# Reading the interface of a minibinder for a tick SP-RING protein

The target is an SP-RING-type domain-containing protein from the tick Amblyomma americanum, possibly just one domain of it.

Target sequence: MFLPTCASCGVQVSLDCPLAQRTINIPCRGVRCGHAQCFDVYSYLGCHEATLEPSWCCPVCREKVFVQDIRVDVFTLNILIRAGARFNAVELRADGSCEFPTSGDDRNVSGGKDSSAKAEAAP

Its site includes helical residues such as Val41, Tyr42, Leu45, Glu49, Val67 and Val74, the strand from Ile70 to Val72, and loop residues such as Ile26 and Leu52. The binder has 64 residues and two helices.

Starting binder: NPEEILQIFTAPIQFLLNKAEEAFKENKSSELREDFRKIKRSFLQLLKAILELIKKIREEEQEQ

Computed backbone of the complex, before any changes:
């Protein structure tokens, strides 16, 4: 079976840190994290710097992430450097490519149709 | 591979953080507890500096 139901489907991940609630500066995950979502390593270290007995738990999956377990996500880092703070999410595709969600450019002009986003099936 | 620089330092830093935390837990003096907190803060600041260097290297790679 070489035709999946959605050949262009990808996983959308946030470029905002779930801990800091702002754009990730340096994205990381722990070695045991089973998710694509990254968090900001500066915010993570800063939380534990202020605490005398830190928990060292991933803010996404709650697995232990000690300092030696931190892995910088170079793929997401390069995306963030390219995008700056302009986008709050990215779509990761199965072939390793990525796309930024465009809030209206592609949808507004794609297909060349004049129909609004109403439930008209014939655009 | 600049991320390999991080890996060289993370295990030694975690070991030193663990030792500082152990000494902190064994010491009830508020004076010494603050000194251990400053030591922990210094180790984390070193790690942050390494991370900043990695980001700068990657930024320069994208400008070329």
């Amino acid at each position: 079976m070489f035709l999946p139901t959605c050949a262009s489907c990808g996983v959308q991940v946030s470029l905002d840190c779930p801990l800091a609630q702002r754009t990730i500066n340096i994205p990381c995950r722990g070695v045991r994290c089973g998710h694509a979502q990254c968090f900001d390593v500066y915010s993570y270290l800063g939380c534990h710097e202020a605490t005398l007995e830190p928990s060292w738990c991933c803010p996404v999956c709650r697995e232990k992430v000690f300092v030696q377990d931190i892995r910088v996500d170079v793929f997401t880092l390069n995306i963030l450097i390219r995008a700056g703070a302009r986008f709050n999410a990215v779509e990761l595709r199965a072939d390793g490519s990525c796309e930024f969600p465009t809030s209206g450019d592609d949808r507004n002009v794609s297909g060349g149709k004049d129909s609004s986003a109403k439930a008209e099936a014939a655009p | 591979n600049p991320e390999e620089i991080l890996q060289i330092f993370t295990a030694p830093i975690q070991f030193l953080l663990n030792k500082a935390e152990e000494a902190f837990k064994e010491n009830k003096s508020s004076e010494l507890r603050e000194d251990f907190r400053k030591i922990k803060r210094s180790f984390l600041q070193l790690l942050k500096a390494i991370l900043e260097l990695i980001k700068k290297i990657r930024e320069e790679e994208q400008e070329q």

Nothing here is measured: structures and binding effects alike are computed predictions. Each step edits the parent, the best binder so far.

## Step 1. Positions 24, 51 and 55

What happens if we change phenylalanine 24 to tyrosine, leucine 51 to lysine and lysine 55 to methionine?

Result: The variant badly underperforms in silico, with no reliable pose. The parent's Leu51 rests against target Ile26, Val41 and Tyr42. Burying a charge there is probably costly, though the other edits may contribute.

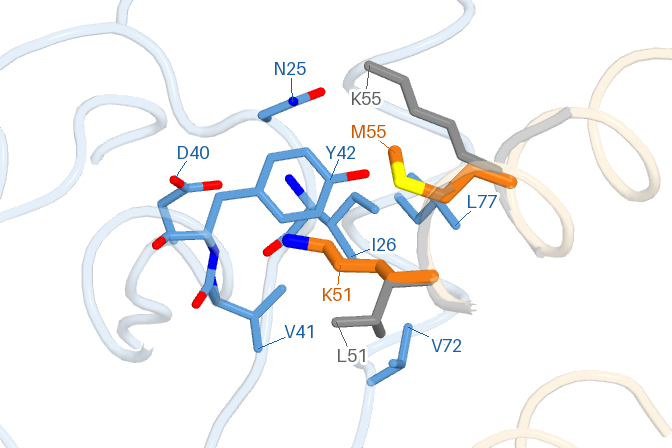
Leucine 51 to lysine and lysine 55 to methionine, overlaid on the parent's pose near target Asn25, Ile26 and Val41, with old side chains gray, new ones orange and target residues blue. Each close-up shows one of several predicted models, with close polar atoms joined by dashes; the description keeps to bonds found in a majority of the models.

## Step 2. Positions 7, 51 and 58

How about glutamine 7 to tyrosine, leucine 51 to lysine and arginine 58 to tyrosine?

Result: Predicted affinity falls sharply, and the placement is again uncertain. The parent's Gln7 hydrogen-bonds to target Arg71, and its Arg58 lies against target Val74 and Leu77. Lys51, common to both steps, is a suspect but is never tested alone.

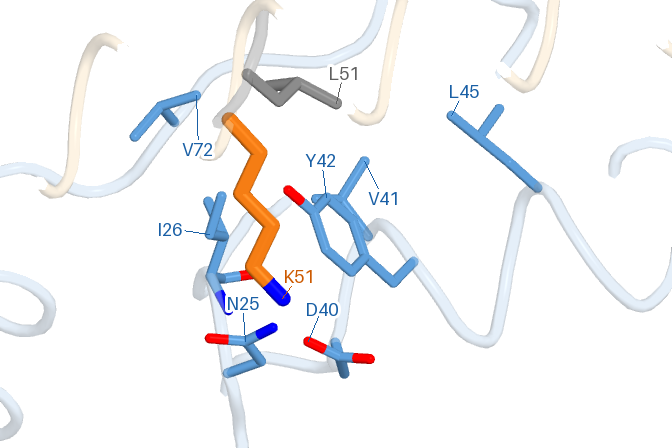
Leucine 51 to lysine, overlaid on the parent's pose near target Ile26, Val41 and Tyr42.

## Step 3. Positions 7, 10 and 58

What do glutamine 7 to threonine, threonine 10 to valine and arginine 58 to valine do?

Result: Together they are expected to hurt. Binder Thr7 loses target Arg71, Val10 loses target Gln68, and Val58 trades target Val74 for Ile81. The shorter side chains at 7 and 58 may lack reach.

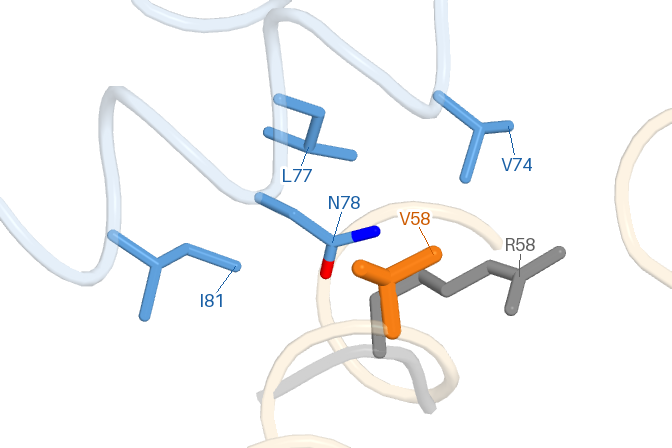
Arginine 58 to valine, with target Val74, Leu77 and Ile81.

## Step 4. Position 10

And threonine 10 to glutamine alone?

Result: This edit outperforms the parent in silico and is carried forward. Binder Thr10 only rested against target Val67 and Gln68, whereas Gln10 hydrogen-bonds to the backbone of target Val67 and Ile70. The longer side chain apparently brings an amide within reach of exposed backbone groups.

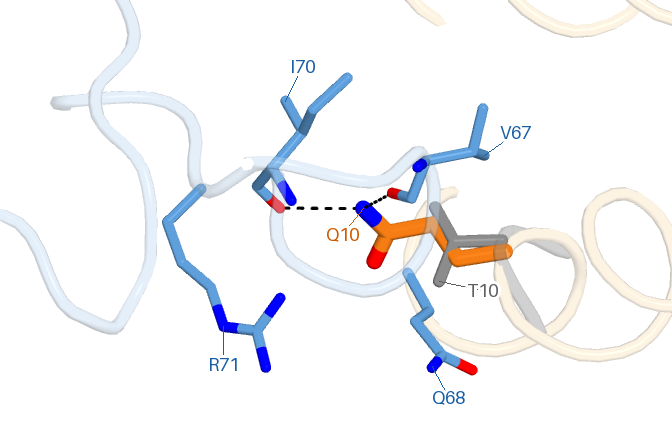
Threonine 10 to glutamine, with target Val67, Gln68 and Ile70.

## Step 5. Positions 51, 52 and 59

What follows from leucine 51 to phenylalanine, glutamate 52 to aspartate and glutamate 59 to aspartate?

Result: Predicted affinity falls. Yet binder Phe51 adds target Tyr42, Leu45, Ile70 and Val72 to its neighbours, Asp52 hydrogen-bonds to target Tyr42, and Asp59 keeps target Ile81. The contacts do not explain the decline.

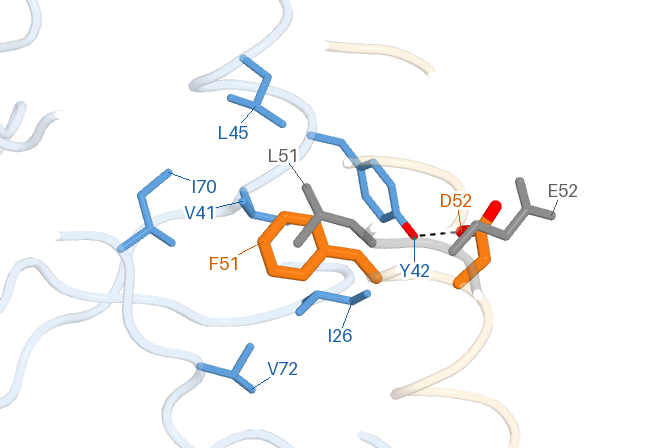
Leucine 51 to phenylalanine and glutamate 52 to aspartate, with target Val41, Tyr42 and Leu45.

## Step 6. Positions 3, 40 and 47

How do glutamate 3 to aspartate, lysine 40 to tyrosine and leucine 47 to phenylalanine fare?

Result: The trio underperforms in silico. Binder Asp3 only grazes target Val74, and Tyr40 gives up lysine's hydrogen bonds to the backbone of target His48 and Thr51. These losses may outweigh the wider packing of binder Phe47.

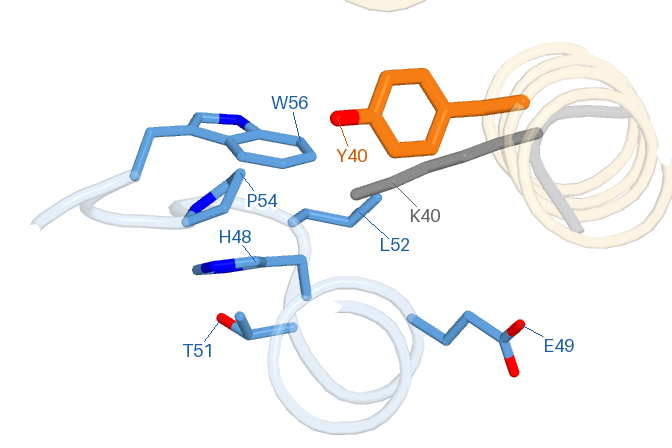
Lysine 40 to tyrosine, with target His48, Thr51 and Pro54.

## Step 7. Positions 21, 24 and 48

What of glutamate 21 to glutamine, phenylalanine 24 to tyrosine and lysine 48 to arginine?

Result: These edits are expected to help, and all join the parent. Binder Gln21 gains a hydrogen bond to the backbone of target Leu52, which Tyr24 still leans on. Binder Arg48 keeps the salt bridge with target Glu49. An amide can donate hydrogen bonds where a carboxylate cannot, a plausible benefit, but no edit is isolated.

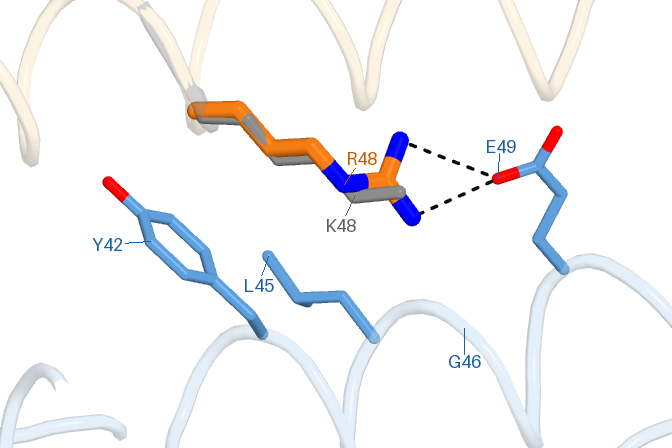
Lysine 48 to arginine, with target Tyr42, Leu45 and Glu49.

## Step 8. Position 3

Does changing glutamate 3 to alanine matter?

Result: Predicted affinity drops. Binder Glu3 lies against target Val74, which alanine no longer steadily touches. Even a charged side chain can pack through its carbon stem, so length may matter here.

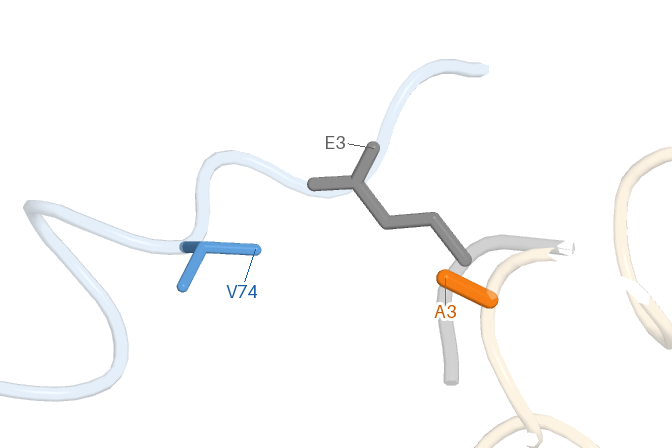
Glutamate 3 to alanine, with target Val74.

## Step 9. Positions 3, 10 and 59

What about glutamate 3 to glutamine, glutamine 10 to asparagine and glutamate 59 to lysine?

Result: The variant underperforms severely in silico and has no trustworthy pose. Binder Asn10 may be too short for Gln10's bonds to the target backbone. The other edits alter charges beside target Val74 and Ile81, so the cause stays open.

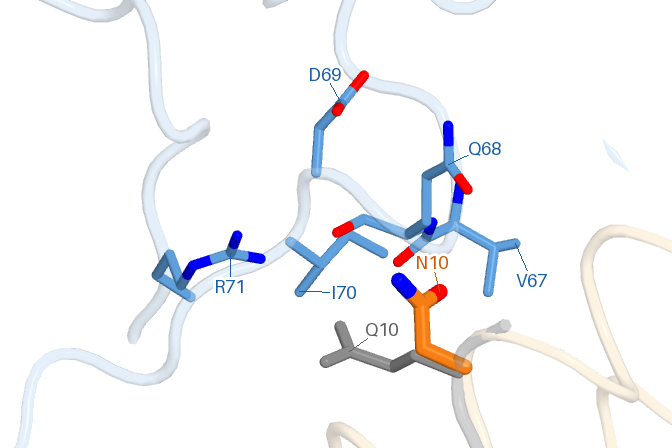
Glutamine 10 to asparagine, overlaid on the parent's pose near target Val67 and Ile70.

## Step 10. Position 24

What does tyrosine 24 to asparagine do by itself?

Result: It is expected to hurt greatly, and no dependable pose emerges. Phenylalanine and tyrosine both cover target Leu52, a nonpolar contact that a small polar amide probably cannot replace.

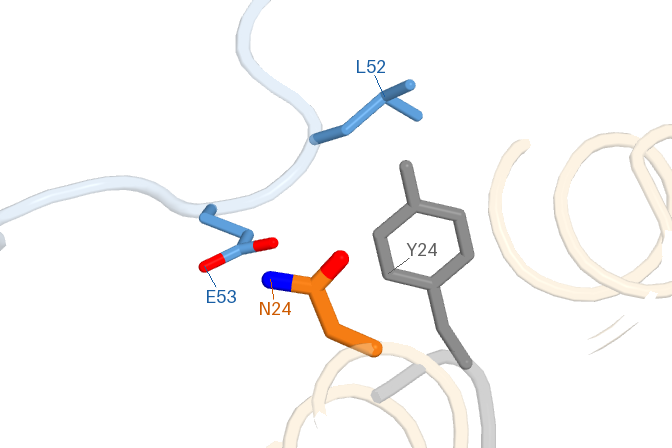
Tyrosine 24 to asparagine, overlaid on the parent's pose near target Leu52 and Glu53.

## Step 11. Positions 40, 51 and 58

Where do lysine 40 to asparagine, leucine 51 to phenylalanine and arginine 58 to tryptophan lead?

Result: Predicted affinity falls. Binder Asn40 keeps the bond to target His48 but loses those to Glu49 and Thr51. Binder Phe51 shifts from target Ile26 and Tyr42 toward Leu45, Ile70 and Val72, while Trp58 keeps arginine's partners. Lost backbone bonds are one possible cause.

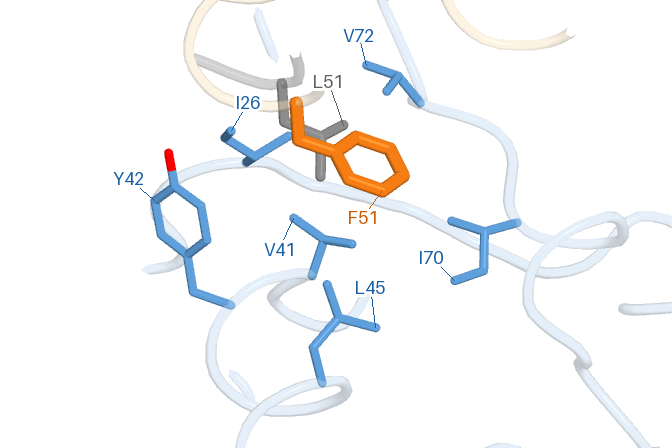
Leucine 51 to phenylalanine, with target Val41, Leu45, Ile70 and Val72.

## Step 12. Position 62

What comes of glutamine 62 to alanine?

Result: Predicted affinity holds roughly steady, and the parent stays. Binder Ala62 loses the hydrogen bonds to target Asn78 and only brushes Ile81. Near the helix end, water may replace such bonds cheaply.

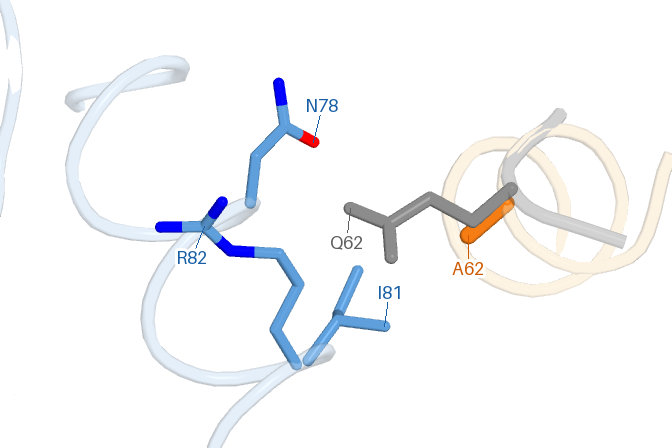
Glutamine 62 to alanine, with target Asn78 and Ile81.

## Step 13. Positions 10, 28 and 40

How do glutamine 10 to isoleucine, lysine 28 to arginine and lysine 40 to glutamine compare?

Result: In silico, they underperform by a wide margin. Binder Ile10 touches target Val67 and Gln68, but its side chain cannot hydrogen-bond. Binder Gln40 also loses its backbone partners, and position 28 has no steady contact either way. Losing both polar anchors probably matters.

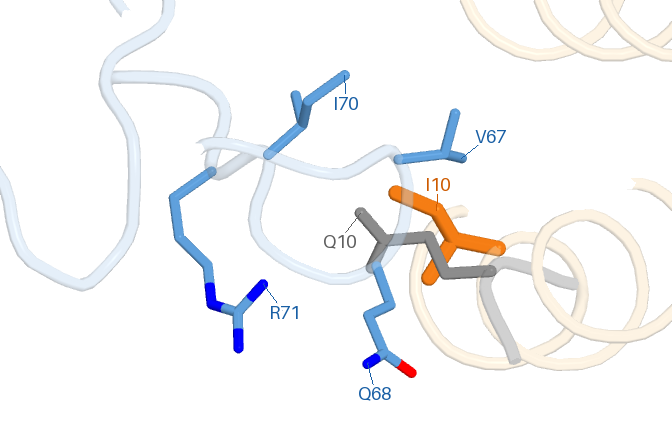
Glutamine 10 to isoleucine, with target Val67, Gln68 and Ile70.

## Step 14. Positions 24, 52 and 62

What if we combine tyrosine 24 to tryptophan, glutamate 52 to proline and glutamine 62 to alanine?

Result: Predicted affinity plunges, with no credible pose. Ala62 alone was neutral, which points toward the others. Binder Pro52 cannot make glutamate's hydrogen bond to target Tyr42 and may kink the second helix, while Trp24 may crowd target Leu52.

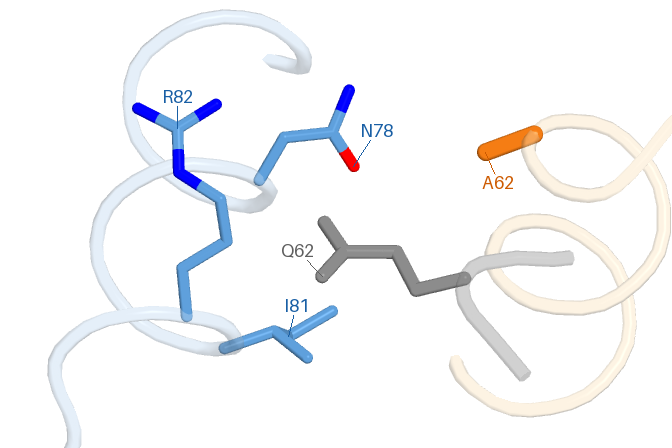
Glutamine 62 to alanine, overlaid on the parent's pose near target Asn78 and Ile81.

## Step 15. Positions 30, 43 and 54

What is the effect of serine 30 to proline, phenylalanine 43 to tyrosine and isoleucine 54 to valine?

Result: The variant outperforms in silico and becomes the parent. None of these residues steadily touches the target before or after, so contacts offer no explanation. The binder's own fold may benefit, since proline often suits the start of a helix.

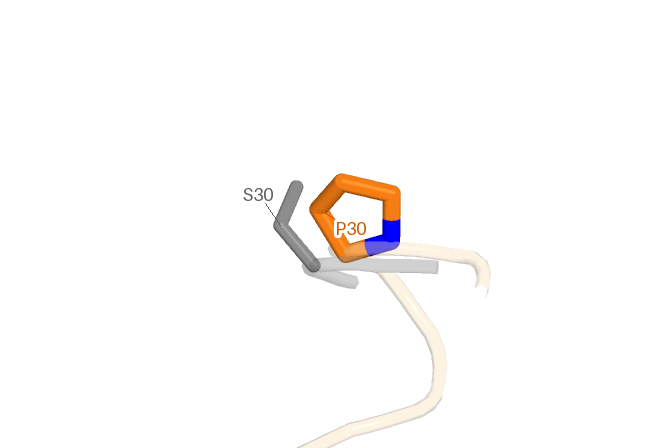
Serine 30 to proline, with no target residue near enough to draw.

## Step 16. Positions 18, 47 and 58

What about asparagine 18 to serine, leucine 47 to phenylalanine and arginine 58 to alanine?

Result: The set is expected to hurt. Binder position 18 makes no steady contact, and Phe47 meets target Leu45 and Val67 just as leucine does. Binder Ala58 keeps target Leu77 but loses Val74, again suggesting that reach matters.

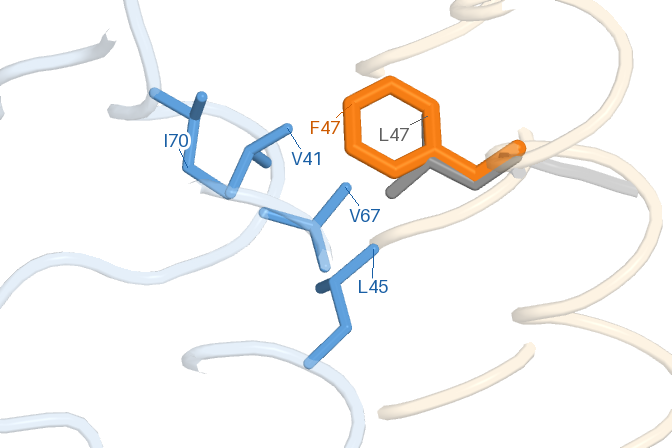
Leucine 47 to phenylalanine, with target Leu45 and Val67.

## Step 17. Positions 13, 24 and 51

And isoleucine 13 to leucine, tyrosine 24 to tryptophan and leucine 51 to methionine?

Result: Predicted affinity falls steeply. Binder Leu13 loses a faint contact with target Val67, Trp24 trades target Glu53 for Ala50 and Thr51, and Met51 adds target Ile70. These shifts do not explain so large a drop.

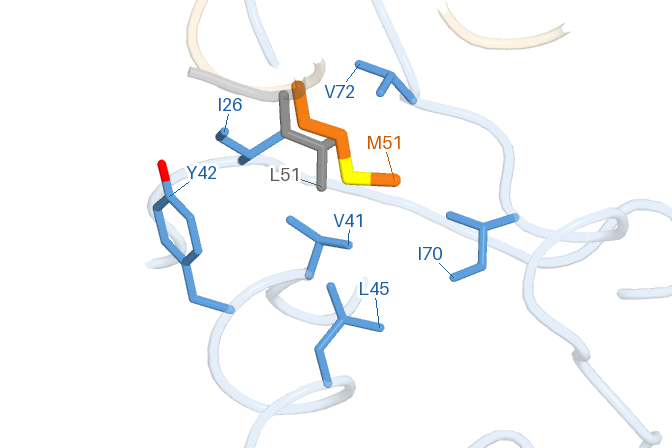
Leucine 51 to methionine, with target Val41 and Ile70.

## What this target wants

The best design comes from step 15, carries the edits of steps 4, 7 and 15, and far outperforms the start in silico.

Final binder: NPEEILQIFQAPIQFLLNKAQEAYKENKSPELREDFRKIKRSYLQLLRAILELVKKIREEEQEQ

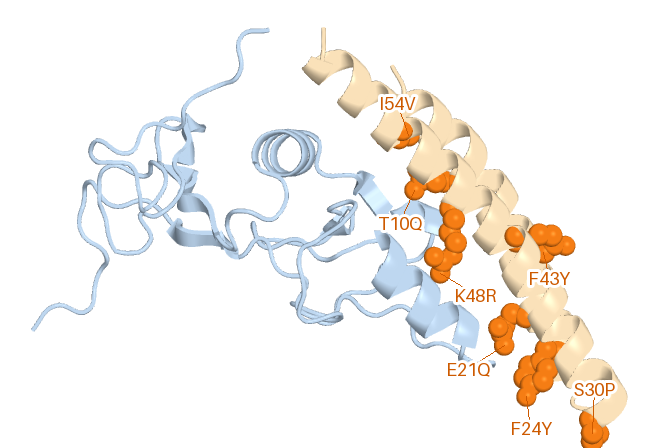
The final complex, with the target pale blue, the binder pale orange and side chains that differ from the start as orange spheres.

The predictions favor polar side chains that reach the target's backbone: binder Gln10 and Gln14 around target Val67, and binder Gln21 and Lys40 around target Leu52. Only Gln10 is shown to help alone. They also favor tyrosine or phenylalanine at binder position 24, over target Leu52, and leucines at 47 and 51, against target Leu45, Val67 and Val41. Long side chains, binder Glu3 and Arg58, cover target Val74, while binder Arg41 and Arg48 pair with target Glu49. Binder Gln62 appears dispensable.

The predictions argue against alanine at binder position 3 and asparagine at 24. From combined edits only, they also discourage replacing Lys40, Leu51 or Arg58, and placing tryptophan at 24, phenylalanine at 47 or proline at 52.